Antibody Fv variants against the BRCT domain of Orientia tsutsugamushi DNA ligase

The site on the BRCT domain of Orientia tsutsugamushi DNA ligase posed a problem of mixed chemistry. Leucine, isoleucine and methionine side chains lay among lysines, acidic residues and asparagine-rich loops, so a binder had to cover nonpolar surface without burying polar groups unpaired. All structures and binding outcomes described here were computed predictions, and none was measured.

Target sequence: GDNLLLSNQTIVFTGTFATVSRSEIKVQAEKLGAKVGTQVSNNTDLLVVGNKAGNKLQKAQQLGIKIINEEEWIKMVNEL

Starting Fv: VH: QVQLQESGPGLVKPSETLSLTCTVSGFSISTSFLHWVRQAPGKGLEWLGVIEYNGQTAYNTPFTSRLTISVDTSKNQFSLKLSSVTAADTAVYYCARENIIIEYHWGQGTLVTVSS VL: EIVLTQSPDFQSVTPKEKVTITCRASQSVHRRLHWYQQKPDQSPKLLIKHANILQSGIPSRFSGSGSGTDFTLTINSLEAEDAATYYCQQELHNRNTFGQGTKLEIK

The two are predicted to dock like this:
């Protein structure tokens, strides 16, 4: 319902992930209620970075968006 | 059953270092943003700083020369050291945990008085 | 660096009335503005995150609105237990600031 843990949050994934595919991590986020975006904007709540992060990382830093890596994402989801 | 508990001396002499420890349970320090916030008697909340899972810190500007926040994952603890204290540092000190979904869990707070 | 200014500093309110508290940021914080309630001798409690997302367990009479620099917390029908001090908080660049607080008392 309305109270899924990541409801109304927009998350962007960037770079290469070691333990999950891009499609798998998107499904994980959507099951928790998140919207998965393709671009970093002022409406982005979280950027999850894998290896070889590029322009999206720089933009998230400019906008003050919270940034975590793949390991932190996995641990966070497992604790939920 | 997320819990945070501040501990440390309630009285600190001027010019000395205020040292506090926050003991945590019910969550992993490695998936958390760990904050210290204080509140002088009768005053508003003042954010002191944060330590991230990777050891990176950010400190409120007035405190950058005096504040150290550190983590000890083996003890499920994180700490605050504030050097060169004065009476203006008398406050209730709170530790707080922010997880990735912006849930905040706060300790009960501990009063630290800076006095001769 | 980002200053949050709340209004009013203090308000004495009759139960059942609508209460509006504002928070103005010195520069845009987009939607990364949160509201806390603090009762005497208690830790702060998160009410609303990201301007308008009501937290679990918080009564529906609380709501938030705004983006950018201007934000509002509304209590649509004040209850006696809502007497407290309310703070806005921003967290851009992983550097937090709080507003100075708004104290609500019951008439």
């Amino acid at each position: 319902g309305d109270n899924l843990l990541l409801s109304n949050q927009t998350i962007v994934f960037t770079g290469t992930f070691a333990t999950v595919s891009r499609s798998e991590i998107k499904v994980q986020a959507e099951k928790l209620g998140a919207k998965v975006g393709t671009q970093v904007s002022n409406n982005t709540d979280l950027l999850v970075v894998g290896n070889k992060a590029g322009n999206k990382l720089q933009k998230a830093q400019q906008l003050g968006i919270k940034i975590i890596n793949e390991e932190e994402w996995i641990k966070m989801v497992n604790e939920l | 059953q997320v819990q945070l508990q501040e501990s440390g001396p309630g009285l600190v002499k001027p010019s000395e270092t205020l040292s506090l420890t926050c003991t945590v349970s019910g969550f992993s320090i490695s998936t958390s943003f760990l904050h210290w916030v204080r509140q002088a008697p009768g005053k508003g909340l003042e954010w002191l700083g944060v330590i991230e899972y990777n050891g990176q810190t950010a400190y409120n500007t007035p405190f950058t020369s005096r504040l150290t926040i550190s983590v000890d994952t083996s003890k499920n603890q994180f700490s605050l050291k504030l050097s060169s204290v004065t009476a203006a540092d008398t406050a209730v000190y709170y530790c707080a945990r922010e997880n990735i979904i912006i849930e905040y869990h706060w300790g009960q707070g501990t009063l630290v008085t800076v006095s001769s | 660096e980002i200053v949050l200014t709340q209004s009013p500093d203090f308000q004495s309110v009759t139960p059942k009335e609508k209460v509006t508290i504002t928070c103005r940021a010195s520069q845009s914080v987009h939607r990364r503005l949160h509201w806390y309630q603090q009762k005497p001798d208690q830790s702060p409690k998160l009410l609303i995150k990201h301007a308008n997302i009501l937290q679990s367990g918080i009564p529906s009479r609380f709501s938030g609105s705004g983006s950018g620099t201007d934000f509002t917390l509304t209590i649509n029908s004040l209850e006696a237990e809502d007497a407290a001090t309310y703070y806005c908080q921003q967290e851009l660049h992983n550097r937090n600031t709080f507003g100075q607080g708004t104290k609500l008392e019951i008439k």

Residues were numbered sequentially along each chain, with binder residues marked heavy-chain or light-chain. Each variant was made from the baseline, the best design up to that point.

Carrying heavy-chain serine 30 to glycine and light-chain arginine 32 to lysine, the binder was about unchanged in predicted binding. The arginine had hydrogen-bonded to the backbone of target Thr44 and Asp45. The lysine bonded to the backbone of target Asn42 and Thr44 and formed a salt bridge with Asp45, suggesting that either cation suited this loop. Heavy-chain position 30 only grazed the target in both forms. Neither substitution was kept.

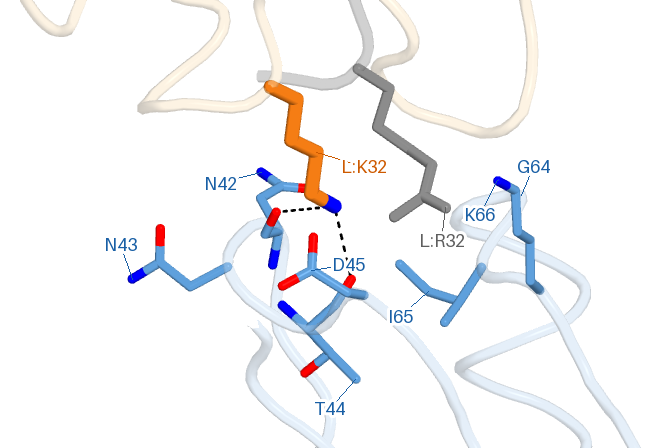
Light-chain arginine 32 to lysine near target Asn42, Thr44 and Asp45, with the old side chain gray, the new one orange and target residues blue. Here and below, any dashes link polar atoms that lie close in one sampled model; the text goes by what most predictions agree on, which may be fewer bonds.

Heavy-chain phenylalanine 33 to tyrosine could be called neutral for predicted binding. Both rings lay against target Lys66, and the added hydroxyl found no new partner. The phenylalanine stayed.

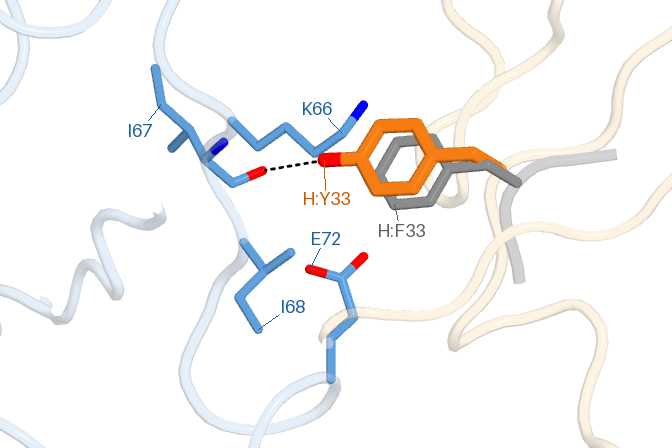
Heavy-chain phenylalanine 33 to tyrosine, with target Lys66, Ile67, Ile68 and Glu72.

With heavy-chain glutamate 98 to histidine installed, the Fv was predicted to be an inferior binder. The glutamate had formed a salt bridge with target Lys66, which a largely neutral histidine could not replace. That loss was the likely cause, although the variant could not be placed reliably on the target. The baseline stood.

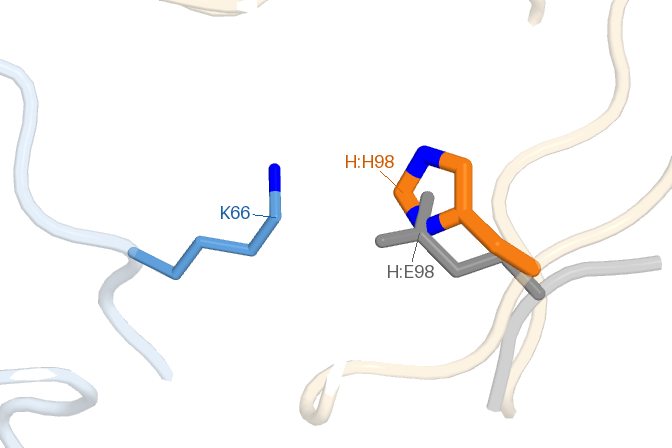
Heavy-chain glutamate 98 to histidine, with target Lys66.

The light-chain isoleucine 53 to glutamate variant was computed to bind about as strongly as the baseline. Either side chain rested on target Asn8. Heavy-chain Tyr53 gained hydrogen bonds to the backbone of target Ile67 and Ile68, while light-chain His50 and His93 lost their packing on target Asp45 and Gly64, respectively. These shifts may have cancelled, and the substitution was not adopted.

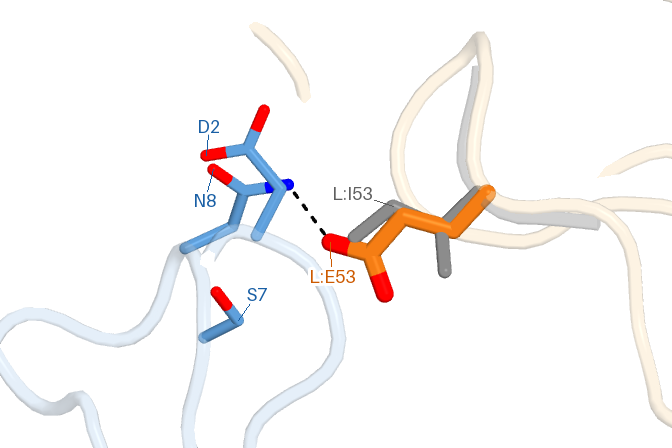
Light-chain isoleucine 53 to glutamate near target Asp2, Ser7 and Asn8, with the old binder laid onto the new pose.

In a word, the prediction for heavy-chain isoleucine 101 to arginine, with light-chain arginine 32 to glutamine and leucine 92 to methionine, was worse. The isoleucine had packed against target Leu6, the original arginine had bonded to the backbone of target Thr44 and Asp45, and the leucine had only brushed target Leu63 and Gly64. Placing a charge beside a leucine or removing one beside an aspartate could each have hurt, but no dependable structure emerged and the causes could not be separated. All three were discarded.

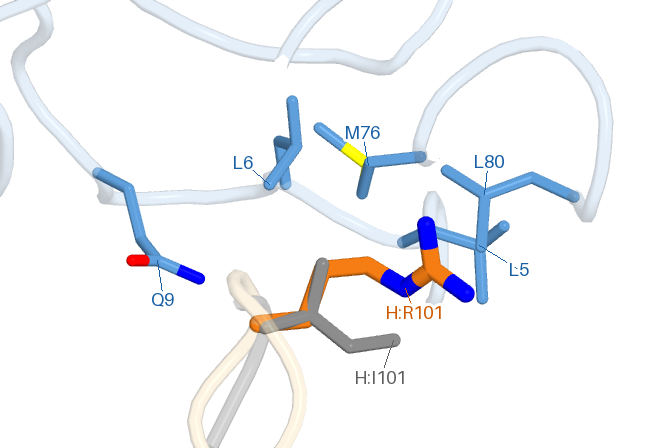
Heavy-chain isoleucine 101 to arginine near target Leu5, Leu6 and Leu80, with the variant laid onto the earlier design's pose.

For heavy-chain threonine 31 to tyrosine with light-chain isoleucine 53 to asparagine, modelled binding persisted about unchanged. The threonine had packed against target Lys75, Met76 and Glu79 and hydrogen-bonded to Glu79, whereas the tyrosine bonded to Glu71 and lay along Glu72 and Lys75. The asparagine bonded to the backbone of target Ser7, and heavy-chain Phe27 and Ile102 gained packing, but heavy-chain Ser28 and Arg97 lost their polar links to target Glu79. One set of contacts had apparently been traded for another, and the baseline remained.

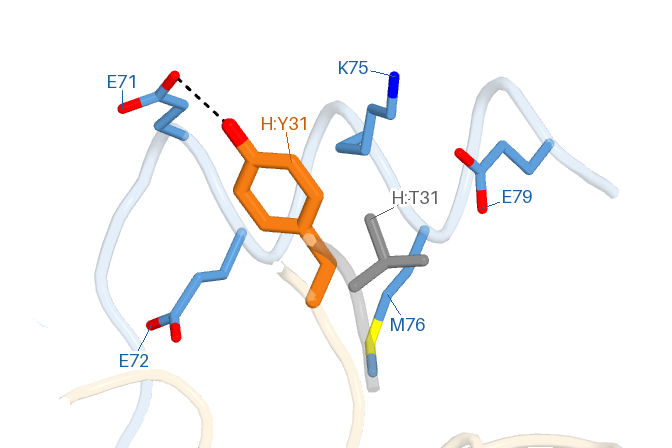
Heavy-chain threonine 31 to tyrosine, with target Glu71, Glu72, Lys75, Met76 and Glu79.

Carrying heavy-chain glutamate 52 to tyrosine, the binder was improved in predicted binding. The glutamate had made no lasting contact, whereas the tyrosine hydrogen-bonded to the backbone of target Ile67 and lay against Ile68. A ring bearing a hydroxyl plausibly suited a strand offering both nonpolar side chains and exposed backbone. Heavy-chain Phe33 also reached target Met76, and heavy-chain Ile100 and Ile102 engaged target Gln9, though light-chain packing on target Asp45 and Gly64 diminished. This variant became the baseline.

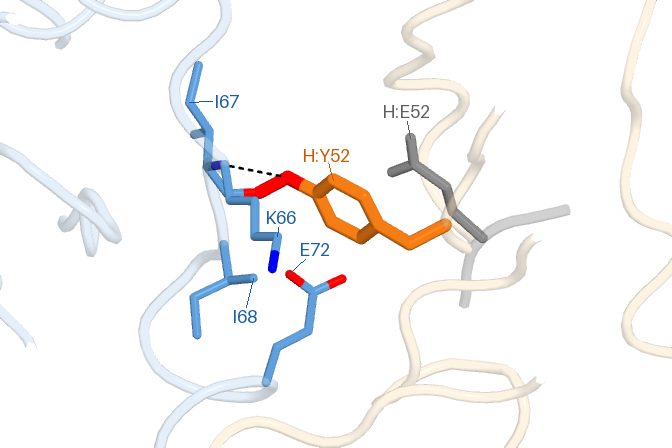
Heavy-chain glutamate 52 to tyrosine, with target Lys66, Ile67, Ile68 and Glu72.

Light-chain leucine 92 to methionine with histidine 93 to asparagine could be called a winner for predicted binding. The methionine settled against target Asn42, which the leucine had only skimmed, and position 93 exchanged its packing on Asn42 for target Leu63. The pair seemed to cover this edge of the site more fully, although neither could be credited alone. Both were carried forward.

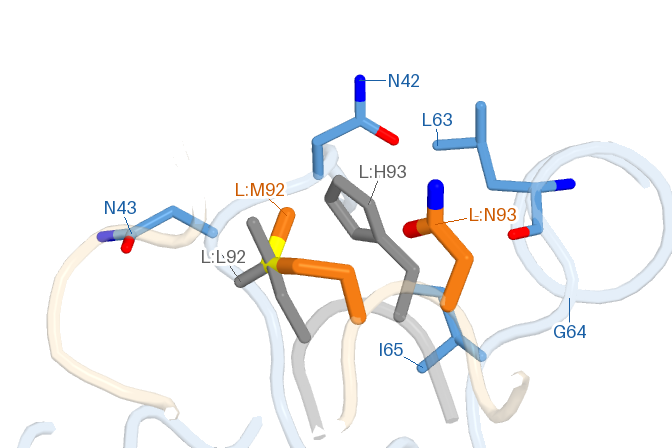
Light-chain leucine 92 to methionine and histidine 93 to asparagine, with target Asn42, Asn43 and Leu63.

With heavy-chain tyrosine 53 to isoleucine and light-chain arginine 32 to glutamine installed, the Fv was expected to be a far inferior binder. In the baseline, the tyrosine lay on target Glu72, and the arginine bonded to the backbone of target Asn42, Asn43 and Thr44 while forming a salt bridge with Asp45. A shorter, uncharged glutamine probably could not sustain that network, but the variant's placement was uncertain and the isoleucine may have contributed. Neither was kept.

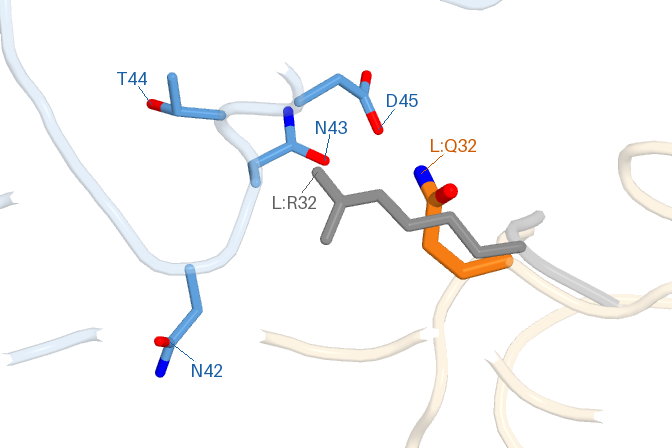
Light-chain arginine 32 to glutamine near target Asn42 through Asp45, with the variant laid onto the earlier design's pose.

The variant combining heavy-chain phenylalanine 33 to tyrosine, heavy-chain isoleucine 102 to threonine and light-chain isoleucine 53 to glutamate was computed to bind far less strongly than the baseline. The original residues had contacted, in turn, target Lys66 and Met76, Gln9, and Asn8; the new contacts could not be established. The tyrosine and glutamate had each been neutral on the starting design, so suspicion fell on the smaller, more polar threonine, though the background had since changed. The baseline held.

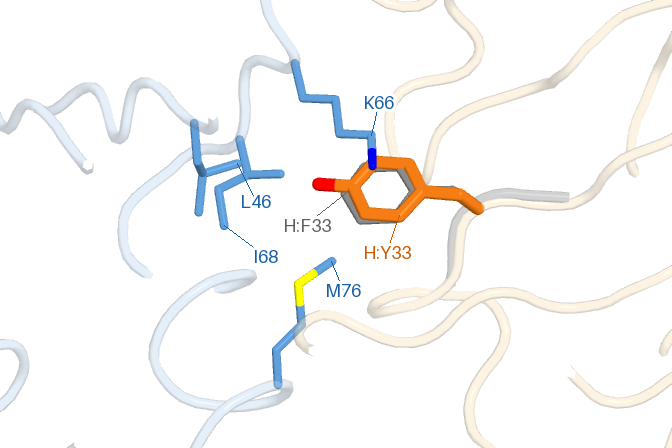
Heavy-chain phenylalanine 33 to tyrosine near target Lys66, Ile68 and Met76, with the variant laid onto the earlier design's pose.

Summed up in a word, the prediction for heavy-chain tyrosine 52 to glycine with tyrosine 53 to proline was better. By then heavy-chain Tyr52 only grazed target Ile67, so the glycine, which made no stable contact, gave up little. Where heavy-chain Tyr53 had rested on target Glu72 alone, the proline fitted against Ile68, Glu72 and Met76, and heavy-chain Asn54 gained a hydrogen bond to the backbone of target Ile67. A flexible glycine beside a compact, rigid proline may have let the loop sit closer. Both entered the baseline.

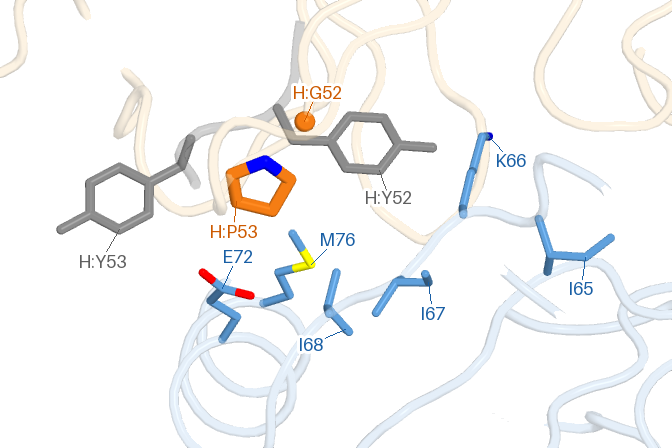
Heavy-chain tyrosine 52 to glycine and tyrosine 53 to proline, with target Ile67, Ile68, Glu72 and Met76.

For light-chain arginine 32 to glutamine with glutamine 55 to leucine, modelled binding deteriorated sharply, and no trustworthy complex was obtained. Light-chain Gln55 had made no regular contact with the target, so the likelier cause was loss of the arginine's backbone hydrogen bonds and its salt bridge to target Asp45. Every variant with this glutamine at position 32 had fared worse, although none isolated it. Both substitutions were dropped.

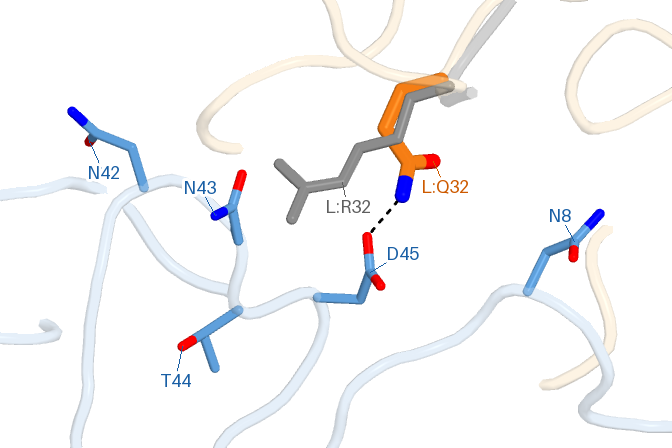
Light-chain arginine 32 to glutamine, with target Asn8 and Asn42 through Asp45.

Carrying heavy-chain serine 28 to tyrosine, heavy-chain phenylalanine 33 to methionine and light-chain isoleucine 53 to glutamine, the binder was greatly impaired in predicted binding. The serine and isoleucine had made only glancing contacts, whereas the phenylalanine had packed against target Lys66 and Ile68. Loss of its flat ring was a reasonable explanation, but without a reliable structure the other changes could not be excluded. The baseline was retained.

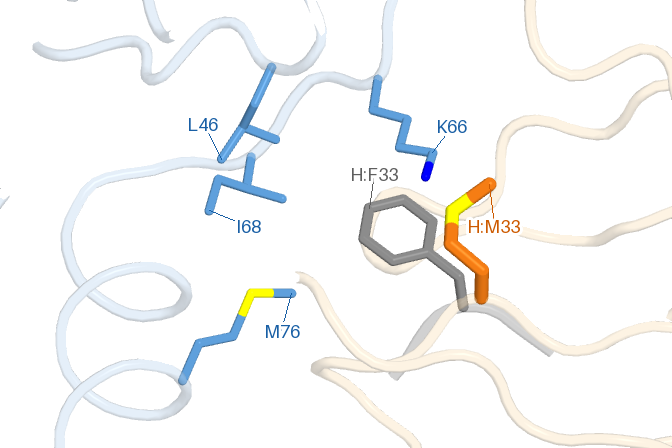
Heavy-chain phenylalanine 33 to methionine, with target Leu46, Lys66, Ile68 and Met76.

Heavy-chain isoleucine 101 to valine, with light-chain isoleucine 53 to glutamate and asparagine 93 to histidine, could be called a winner for computed binding. The valine preserved the nonpolar contacts with target Leu5 and Leu80. The glutamate turned a slight touch on target Asn8 into a hydrogen bond. The restored histidine gave up the asparagine's bond to the backbone of target Leu63, but bonded to Asn42 and packed against both. The gain may have come from these light-chain contacts, though no substitution was isolated here. All three were adopted.

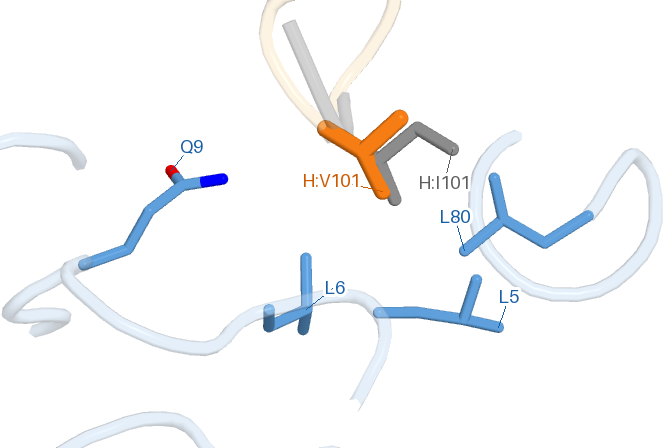
Heavy-chain isoleucine 101 to valine, with target Leu5, Leu6, Gln9 and Leu80.

With heavy-chain valine 101 to arginine and isoleucine 102 to threonine installed, the Fv was predicted to be a much poorer binder. The arginine kept the valine's contacts with target Leu5 and Leu80, adding Leu6 and a bond to the Leu5 backbone, but the threonine scarcely reached Gln9, where the isoleucine had packed. Heavy-chain Ile100 lost its bond to target Gln9, heavy-chain Pro53 left target Ile68, and light-chain Arg32 lost its bond to target Asn43. The cost of a charge among leucines, together with this loosening, probably outweighed the added contacts. Neither was kept.

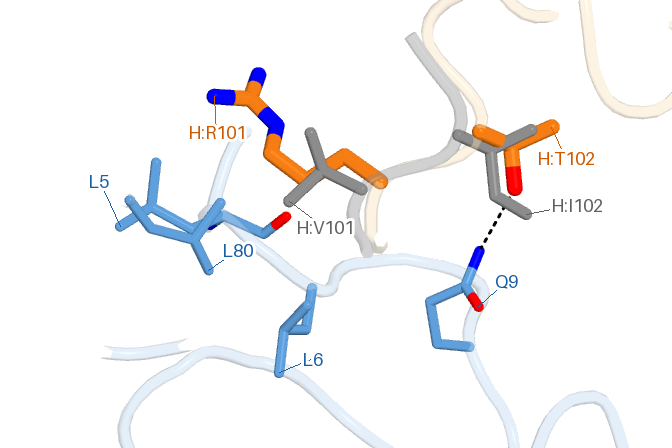
Heavy-chain valine 101 to arginine and isoleucine 102 to threonine, with target Leu5, Leu6, Gln9 and Leu80.

The best design differed from the start by heavy-chain Gly52, Pro53 and Val101 and light-chain Glu53 and Met92. Its predicted binding was far better than that of the starting Fv, and its interface was modelled with moderate confidence.

Final Fv: VH: QVQLQESGPGLVKPSETLSLTCTVSGFSISTSFLHWVRQAPGKGLEWLGVIGPNGQTAYNTPFTSRLTISVDTSKNQFSLKLSSVTAADTAVYYCARENIVIEYHWGQGTLVTVSS VL: EIVLTQSPDFQSVTPKEKVTITCRASQSVHRRLHWYQQKPDQSPKLLIKHANELQSGIPSRFSGSGSGTDFTLTINSLEAEDAATYYCQQEMHNRNTFGQGTKLEIK

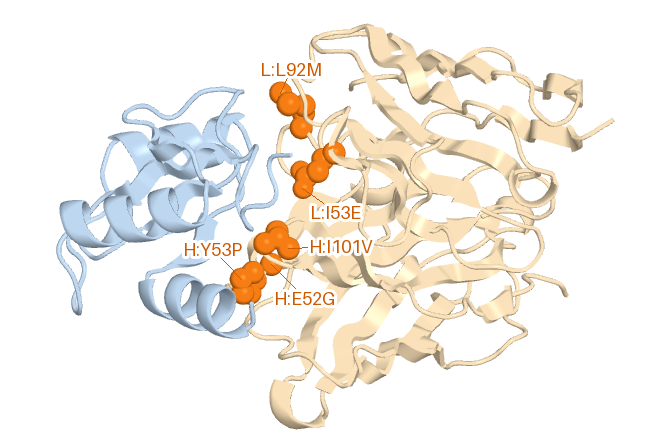
The final complex, with the target pale blue, the binder pale orange and side chains that differ from the start as orange spheres.

The predictions favored a nonpolar center flanked by paired charges. Heavy-chain positions 100 to 102 were best left aliphatic: Ile100 covered target Leu6, Leu46, Trp73, Met76 and Leu80, and its neighbors met target Leu5, Leu80 and Gln9. An aromatic ring at heavy-chain position 33 suited target Lys66 and Ile68, and glycine and proline at heavy-chain positions 52 and 53 suited the adjoining strand and helix. Around these, the favored design paired heavy-chain Glu98 with target Lys66, heavy-chain Arg97 with target Glu79, and a cation at light-chain position 32 with target Asp45 and its loop, while light-chain Glu53 and His93 hydrogen-bonded to target asparagines. The predictions argued directly against histidine in place of heavy-chain Glu98. From combined substitutions only, they also disfavored glutamine at light-chain position 32 and, in the heavy chain, methionine at 33, arginine at 101 and threonine at 102.